# Fitting an antibody to a mixed polar and hydrophobic site

The target, an archaeal DUF91 domain-containing protein, posed a problem of mixed chemistry. Its site placed leucines and aromatic rings, which favor burial, beside lysines, aspartates and asparagines, which are costly to take out of water without a polar partner. The binder, an antibody Fv, had to accommodate both.

Target sequence: MIKAKLIKHDRYVKELVSLIRPNYDSISTHIFLSNNKRVIGEIDIVAEKNGKIDVFEVKCSYRIYKARQQLRKIKKYLDKPINNFFFYCGSANLLHLINI

Starting design: VH: EVKLLESGGGLVQPGGSLKLSCAASGFTFKDYGMNWVRQAPGKGLEWIGEINIDGSKTNYTPSLKDKFIISRDNAKNTLYLQMIKVRSEDTALYYCVREGSPFIPFDSWGQGTLVTVSA VL: QAVVTQESALTTSPGETVTLTCRSSTGAVTSFNFANWVQEKPDHLFTGLIGGTSYRLPGVPARFSGSLIGDKAALTITGAQTEDEAIYFCALIYNRLLVFGGGTKLTVL

Structure prediction before any mutation:
Amino acid sequence: MIKAKLIKHDRYVKELVSLIRPNYDSISTHIFLSNNKRVIGEIDIVAEKNGKIDVFEVKCSYRIYKARQQLRKIKKYLDKPINNFFFYCGSANLLHLINI
Amino acid sequence: EVKLLESGGGLVQPGGSLKLSCAASGFTFKDYGMNWVRQAPGKGLEWIGEINIDGSKTNYTPSLKDKFIISRDNAKNTLYLQMIKVRSEDTALYYCVREGSPFIPFDSWGQGTLVTVSA
Amino acid sequence: QAVVTQESALTTSPGETVTLTCRSSTGAVTSFNFANWVQEKPDHLFTGLIGGTSYRLPGVPARFSGSLIGDKAALTITGAQTEDEAIYFCALIYNRLLVFGGGTKLTVL
Repeated sequence: MIKAKLIKHDRYVKELVSLIRPNYDSISTHIFLSNNKRVIGEIDIVAEKNGKIDVFEVKCSYRIYKARQQLRKIKKYLDKPINNFFFYCGSANLLHLINI
Repeated sequence: EVKLLESGGGLVQPGGSLKLSCAASGFTFKDYGMNWVRQAPGKGLEWIGEINIDGSKTNYTPSLKDKFIISRDNAKNTLYLQMIKVRSEDTALYYCVREGSPFIPFDSWGQGTLVTVSA
Repeated sequence: QAVVTQESALTTSPGETVTLTCRSSTGAVTSFNFANWVQEKPDHLFTGLIGGTSYRLPGVPARFSGSLIGDKAALTITGAQTEDEAIYFCALIYNRLLVFGGGTKLTVL
């Protein structure tokens, strides 16, 4: 169950990247979030256009509360201003812009 | 307060050229992508194109690609639209519009400058 | 080339909830079309309202909300006010190309 969920999650990340790539200048996936050189989390997708960074949190199901919690953590600890925060529900193929 | 002020509109004969300007203030112009949008009399809005923060990339509505050149001068906080071989259907109000983010392309609007193409 | 279609006109009354829609000729409007809504008031005063389907821009009254309803993007005004009488344009994004709808004239009587 856990292994299958991780495989499915990574497939949804790849799917989302392919869907959003035409709209961004660059995209990075699986970015480590650090606090004084200690890894405290991982960002699923960081995308950049016109010098502005958008962040995407990917879930297999519609777990918007968990996604919002992760996005708040990213906002708090990433040492770069983030323009938009997105939640993607892979099973629903649904992308939400989230107010943090 | 974000301010966008278009200028350079006026009367031009068919086949002529015209360069519009948009003076930006109230924000760090060089950090924002920009758009041009037009509205012909009695018609809706038409997106002309966009330009990235350093002016190295532009993107246009395909049918308008050869009619317009978008450029910017970040030192002067100014966006430009060069109109090429204008035709009567290019008569419109032309708007300078700031991109807030990749998916919020129209967050701040100028008041427009009128271009009239008349024989 | 995609065509974006809106109601040409709608009438509402102060205090009513009204919903404007935005349809794509290419199929269902999805979250990947990142619908935008723009208000035009006299004389050619344009204000951005909604971007990214549902993100309300700073300074926009809370009565304005954006969503997807069925196969369309929607702008909902919950408790319309007389000053909301305006023309409302939607725009859809297709791989960096932006296409405006024809606009909806909203009358508030």

All structures and binding effects described here were predicted by computation, and none was measured experimentally. A script chose the mutations, applying each pair to the best design so far. Numbering is sequential along each chain and follows no antibody convention. Binder residues are labelled heavy or light, and all others belong to the target.

## Heavy E to S at position 99, light R to D at position 96

Heavy S99 with light D96 gave a predicted loss against the starting design. Heavy E99 had formed a salt bridge with target K49 and a hydrogen bond with N50, while light R96 had paired with target D25. The new complex could not be modelled reliably, but removing one charge and reversing the other probably undid those pairings.

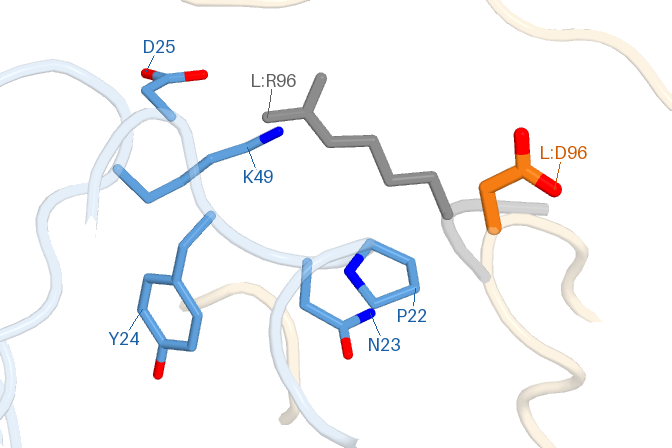
Light R to D at position 96 near target D25 and K49, with the old side chain gray, the new one orange and target residues blue. In every panel, a dashed line is a polar contact in that particular model; the discussion ignores those that don't recur across predictions.

## Heavy P to G at position 102, light F to L at position 34

The modelled interaction got weaker with heavy G102 and light L34. Heavy P102, in CDR-H3, had rested against target Y24 and K49, and light F34, in CDR-L1, against L95. The new contacts were uncertain, though smaller side chains and a looser loop could both have contributed.

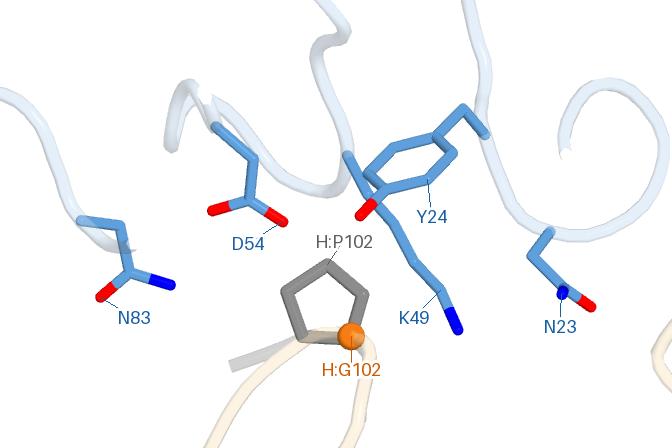
Heavy P to G at position 102, near target Y24 and K49.

## Heavy E to T at position 99, light R to K at position 96

Heavy T99 and light K96 also brought a predicted loss, with no dependable structure. Threonine lacked the charge to pair with target K49. Lysine stayed positive, but may not have matched arginine's ability to engage both target D25 and the P22 backbone.

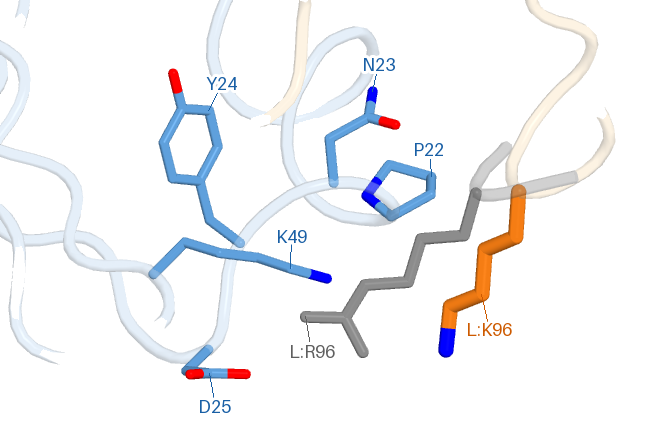
Light R to K at position 96, near target P22 and D25.

## Heavy G to E at position 100, light S to T at position 31

With heavy E100 and light T31, predicted binding was essentially unchanged, and neither was kept. Glutamate hydrogen-bonded to target N84, where glycine had only grazed K52 and N83. Threonine preserved serine's bond to the target L95 backbone and added packing against L94. Light R96 lost its backbone hydrogen bond to N23, perhaps offsetting these additions.

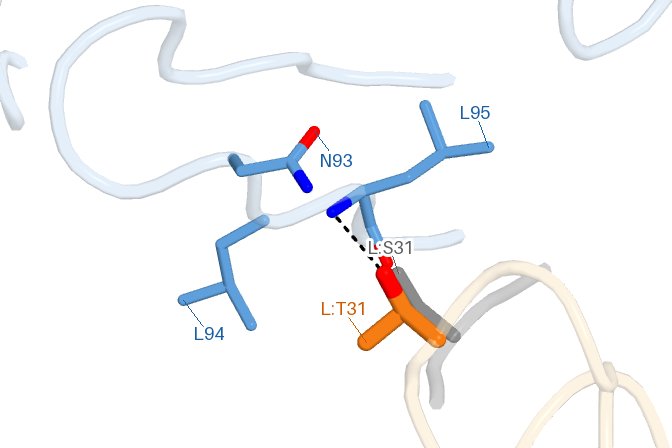
Light S to T at position 31, beside target L94 and L95.

## Heavy I to M at position 53, light Y to I at position 55

Heavy M53 and light I55 produced a large predicted loss. Heavy I53, in CDR-H2, had met target N50 through packing and a backbone hydrogen bond, and light Y55, in CDR-L2, had lain against L97. Without a trustworthy model of the new complex, the cause remained unclear.

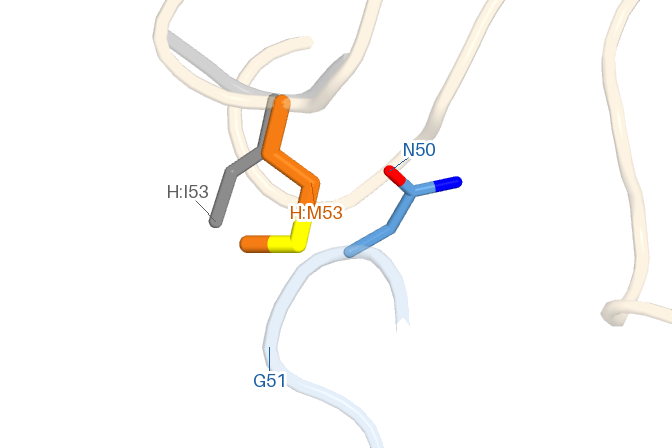
Heavy I to M at position 53, beside target N50 and G51.

## Heavy S to T at position 101, light R to Q at position 96

Heavy T101 with light Q96 weakened the modelled interaction and left the binder's placement uncertain. Neutral glutamine could not reproduce the salt bridge to target D25, and threonine's extra methyl may have disturbed serine's hydrogen bond to N84.

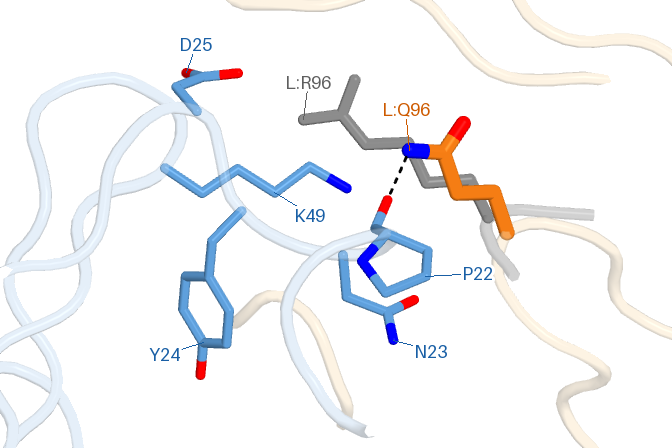
Light R to Q at position 96, near target N23 and D25.

## Heavy F to L at position 103, light Y to Q at position 55

Heavy L103 and light Q55 gave a large predicted gain, and both were carried forward. Leucine retained the ring's contacts with target N23, Y24 and F86, and glutamine still lay against L97. Nearby, new packing appeared between heavy E99 and target K49, heavy S101 and N83, and heavy P102 and K52. Less bulk may have let CDR-H3 settle closer, although neither mutation could be credited alone.

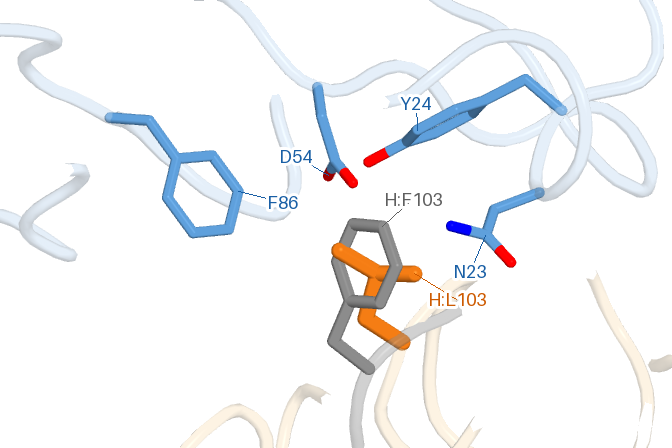
Heavy F to L at position 103, among target N23, Y24 and F86.

## Heavy P to V at position 102, light Q to E at position 55

Against the new best design so far, heavy V102 with light E55 showed a predicted loss. Valine kept proline's contacts with target Y24 and K49 but not K52 and D54, and heavy S101 lost its hold on N83 and N84. Light E55 still touched L97. Proline's ring may have shaped the loop, though the added charge could also have mattered.

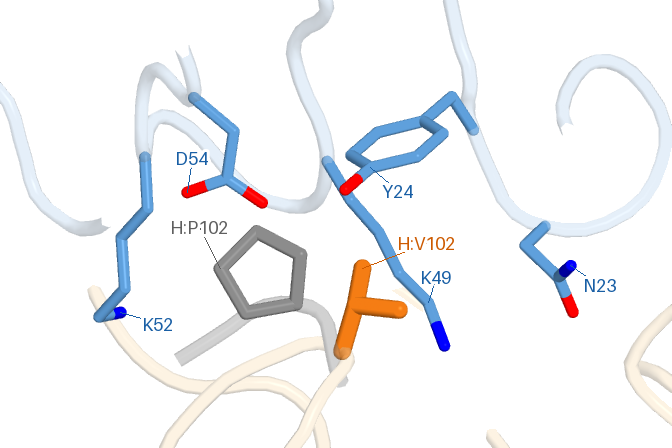
Heavy P to V at position 102, near target Y24, K49, K52 and D54.

## Heavy E to D at position 99, light S to W at position 31

The modelled interaction got much weaker with heavy D99 and light W31. The shorter acid kept the salt bridge to target K49 but lost its packing there and its hydrogen bond to N50. Light W31 preserved the L95 contacts, while light F34 left F86. Either reduced reach or added bulk might have been responsible.

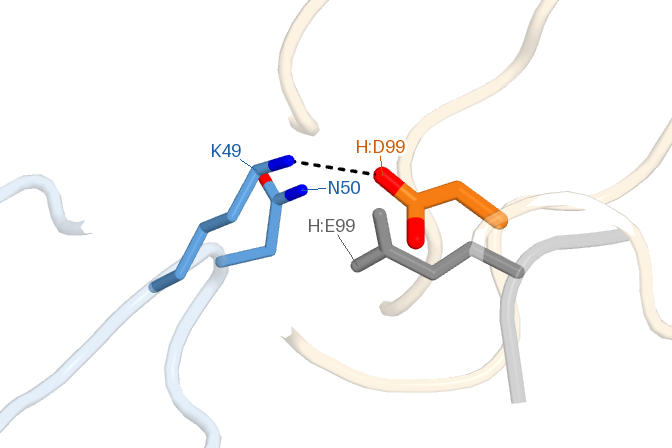
Heavy E to D at position 99, beside target K49 and N50.

## Heavy L to M at position 103, light R to G at position 96

A predicted loss followed from heavy M103 and light G96. Methionine touched target N23 and Y24 but missed F86. Glycine kept the backbone hydrogen bond to N23 while giving up the salt bridge to D25 and the bond to the Y24 backbone. Both hydrophobic and polar losses plausibly contributed.

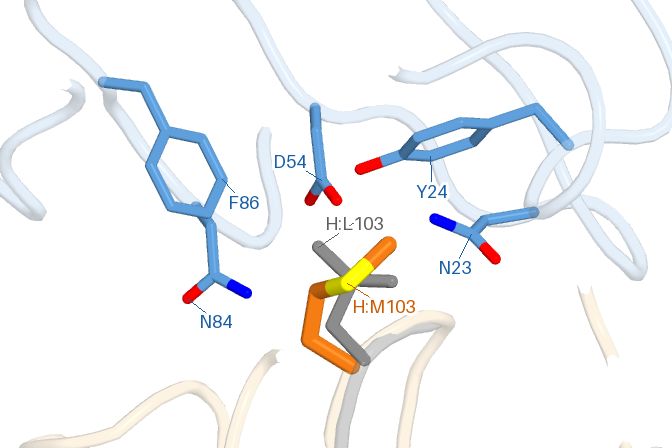
Heavy L to M at position 103, near target Y24 and F86.

## Light F to H at position 34, light G to M at position 52

Light H34 and light M52 led to a large predicted loss. Phenylalanine had packed against target F86 and L95, whereas the more polar histidine only brushed N23 and L95. Methionine reached N84, F86 and L97, where glycine had offered almost nothing, but heavy S101 lost contact with N83 and N84. The added packing apparently did not compensate.

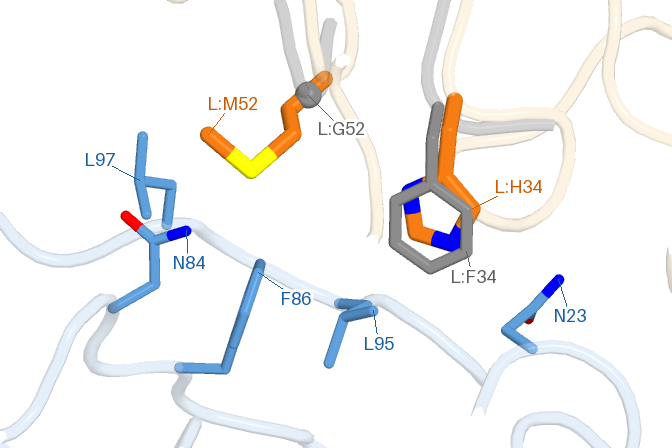
Light F to H at position 34 and G to M at position 52, near target F86, L95 and L97.

## Heavy I to P at position 53, heavy S to N at position 101

Heavy P53 with heavy N101 made the modelled interaction much weaker, and no reliable arrangement emerged. Proline restricts the backbone and lacks an amide hydrogen, so it may have disrupted the backbone bond to target N50. Asparagine may have fitted less easily than serine beside N83 and N84.

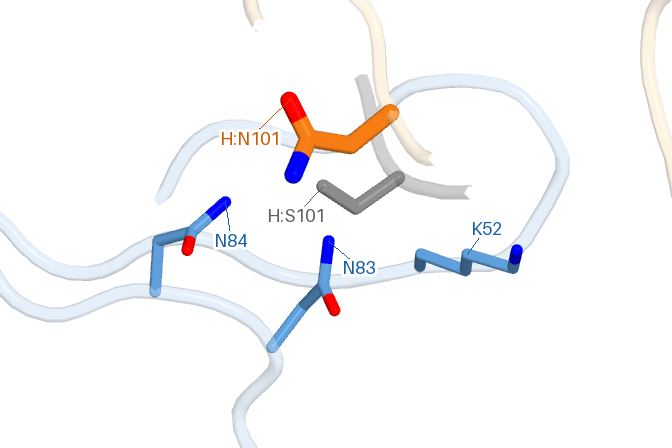
Heavy S to N at position 101, near target N83 and N84.

## Heavy D to N at position 31, light F to L at position 34

Heavy N31 and light L34 caused a large predicted loss. In CDR-H1, asparagine preserved the backbone hydrogen bond to target K52. Light L34, however, lost the ring's packing against F86 and L95, and heavy L103 shifted from N23 and Y24 toward N84 and L97. The missing ring was the likelier cause.

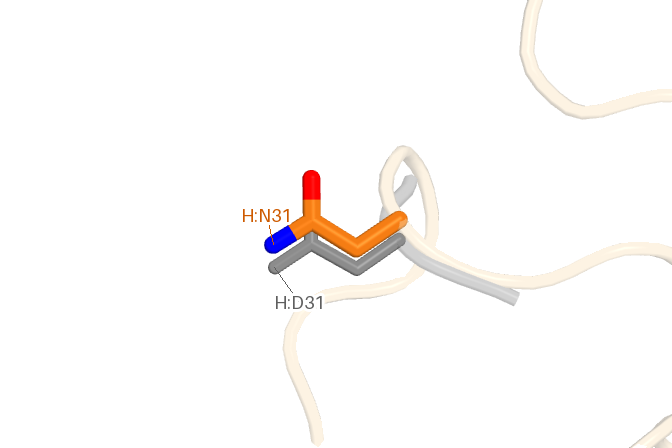
Heavy D to N at position 31, with no target residue close enough to be drawn.

## Heavy I to Y at position 53, light G to P at position 52

The modelled interaction got stronger with heavy Y53 and light P52, and both joined the best design so far. Tyrosine maintained isoleucine's packing and backbone bond with target N50. Proline packed against N84 and F86, where glycine had merely skimmed L97. Compact filling of that space was a plausible explanation, but the mutations were not tested separately.

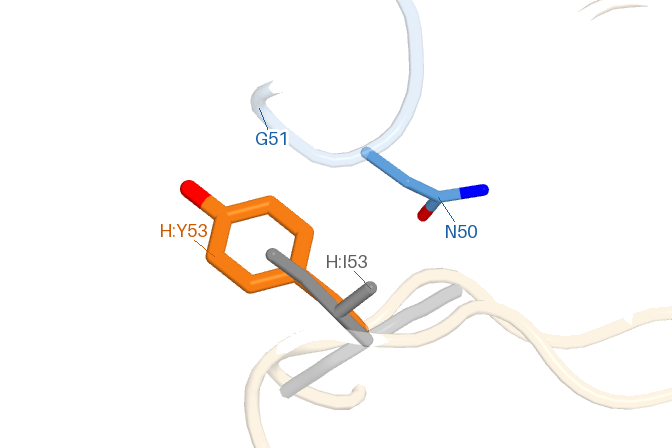
Heavy I to Y at position 53, beside target N50 and G51.

## Heavy E to D at position 99, light P to T at position 52

Heavy D99 with light T52 left predicted binding about level, and neither was adopted. Threonine touched target F86 but not N84. Aspartate lost packing against K49, yet this time kept the N50 hydrogen bond alongside the salt bridge. The earlier loss with this acid may therefore have reflected light W31 or the different surrounding sequence.

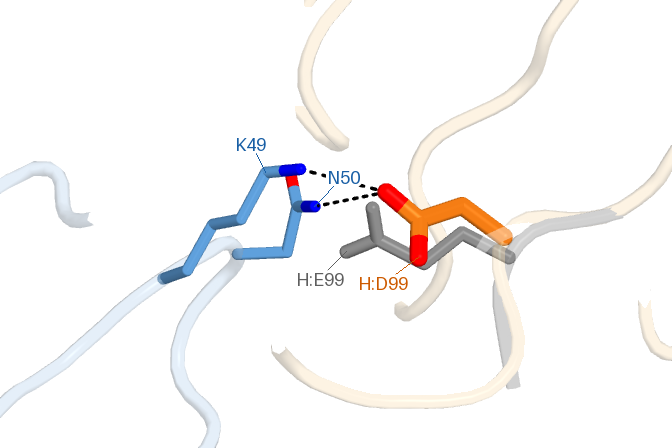
Heavy E to D at position 99, with target K49 and N50.

## Light F to H at position 34, light Q to L at position 55

Light H34 and light L55 gave a large predicted loss. Histidine exchanged packing against target F86 and L95 for hydrogen bonds to N23 and the L19 backbone. Leucine touched F86, H96 and L97 but could not supply the hydrogen bond that light Q55 by then made to N84. Swapping polar and hydrophobic roles apparently suited this surface poorly.

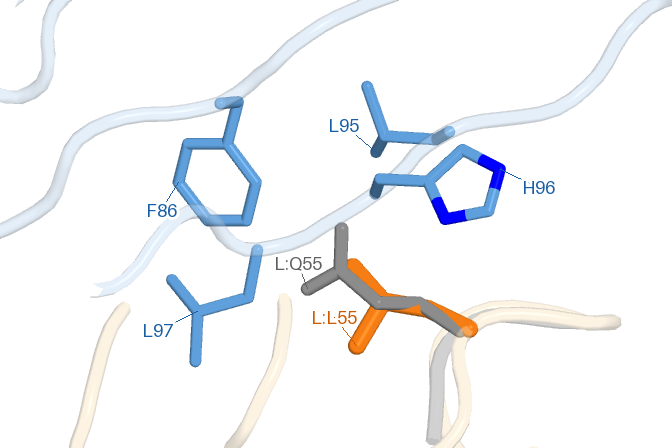
Light Q to L at position 55 near target F86, H96 and L97, with the old binder superimposed on the new pose.

## Heavy E to Y at position 99, light N to W at position 95

Heavy Y99 and light W95 weakened the modelled interaction. Tyrosine lay against target K49 without the salt bridge or the hydrogen bond to N50. In CDR-L3, tryptophan touched P22 as asparagine had, but neighboring light R96 lost its backbone bond to N23 and its packing against K49. Aromatic bulk seemed a poor substitute for polar pairing.

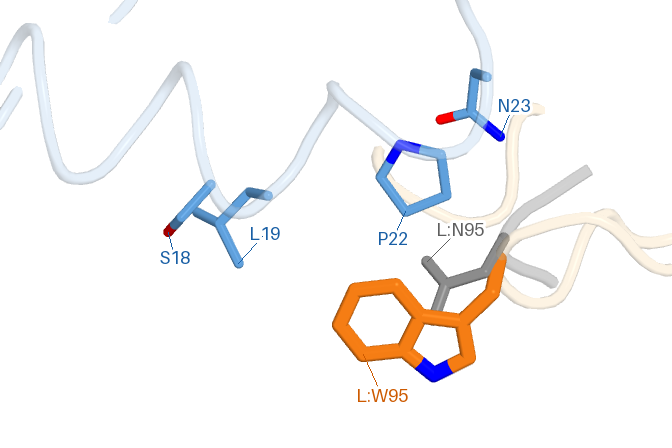
Light N to W at position 95, near target P22 and N23.

## The resulting design

The best design overall carried heavy I to Y at position 53, heavy F to L at position 103, light G to P at position 52 and light Y to Q at position 55. It showed a large predicted gain over the start, with a confidently modelled interface.

Final design: VH: EVKLLESGGGLVQPGGSLKLSCAASGFTFKDYGMNWVRQAPGKGLEWIGEINYDGSKTNYTPSLKDKFIISRDNAKNTLYLQMIKVRSEDTALYYCVREGSPLIPFDSWGQGTLVTVSA VL: QAVVTQESALTTSPGETVTLTCRSSTGAVTSFNFANWVQEKPDHLFTGLIGPTSQRLPGVPARFSGSLIGDKAALTITGAQTEDEAIYFCALIYNRLLVFGGGTKLTVL

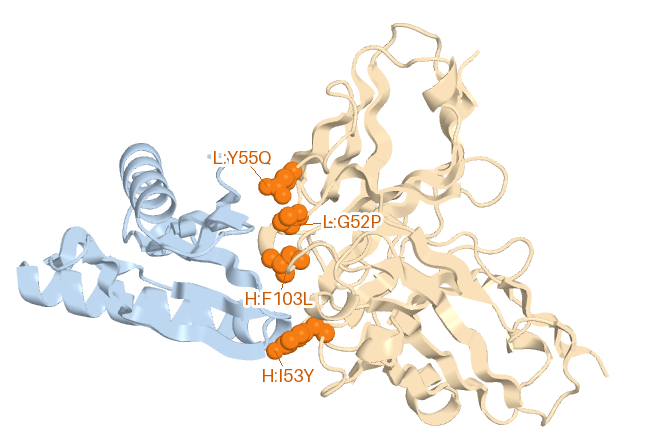
The whole final complex, with the target pale blue, the binder pale orange and side chains that differ from the start as orange spheres.

## What the target wanted from a binder

On the polar side, the predictions favored complementary charges: acids at heavy 50 and 99 for target K49, and arginine at light 96 for D25. Glutamate suited heavy 99, with aspartate tolerated in one setting. CDR-H3 fared best with compact heavy S101, heavy P102 and heavy L103 across target Y24, N83 and F86, while heavy Y53 maintained the contact with N50.

On the hydrophobic side, they favored light F34 against target F86 and L95. Light F32, never varied, covered L16, L19, I20, Y88 and L95. Small light P52 and polar light Q55 completed the fit around N84, F86 and L97.

The predictions argued against removing the paired charges, replacing heavy P102, putting proline at heavy 53, or exchanging light F34 for leucine or histidine. Because every design changed two residues, these preferences remained inferences, best supported where a predicted loss recurred with different partner mutations.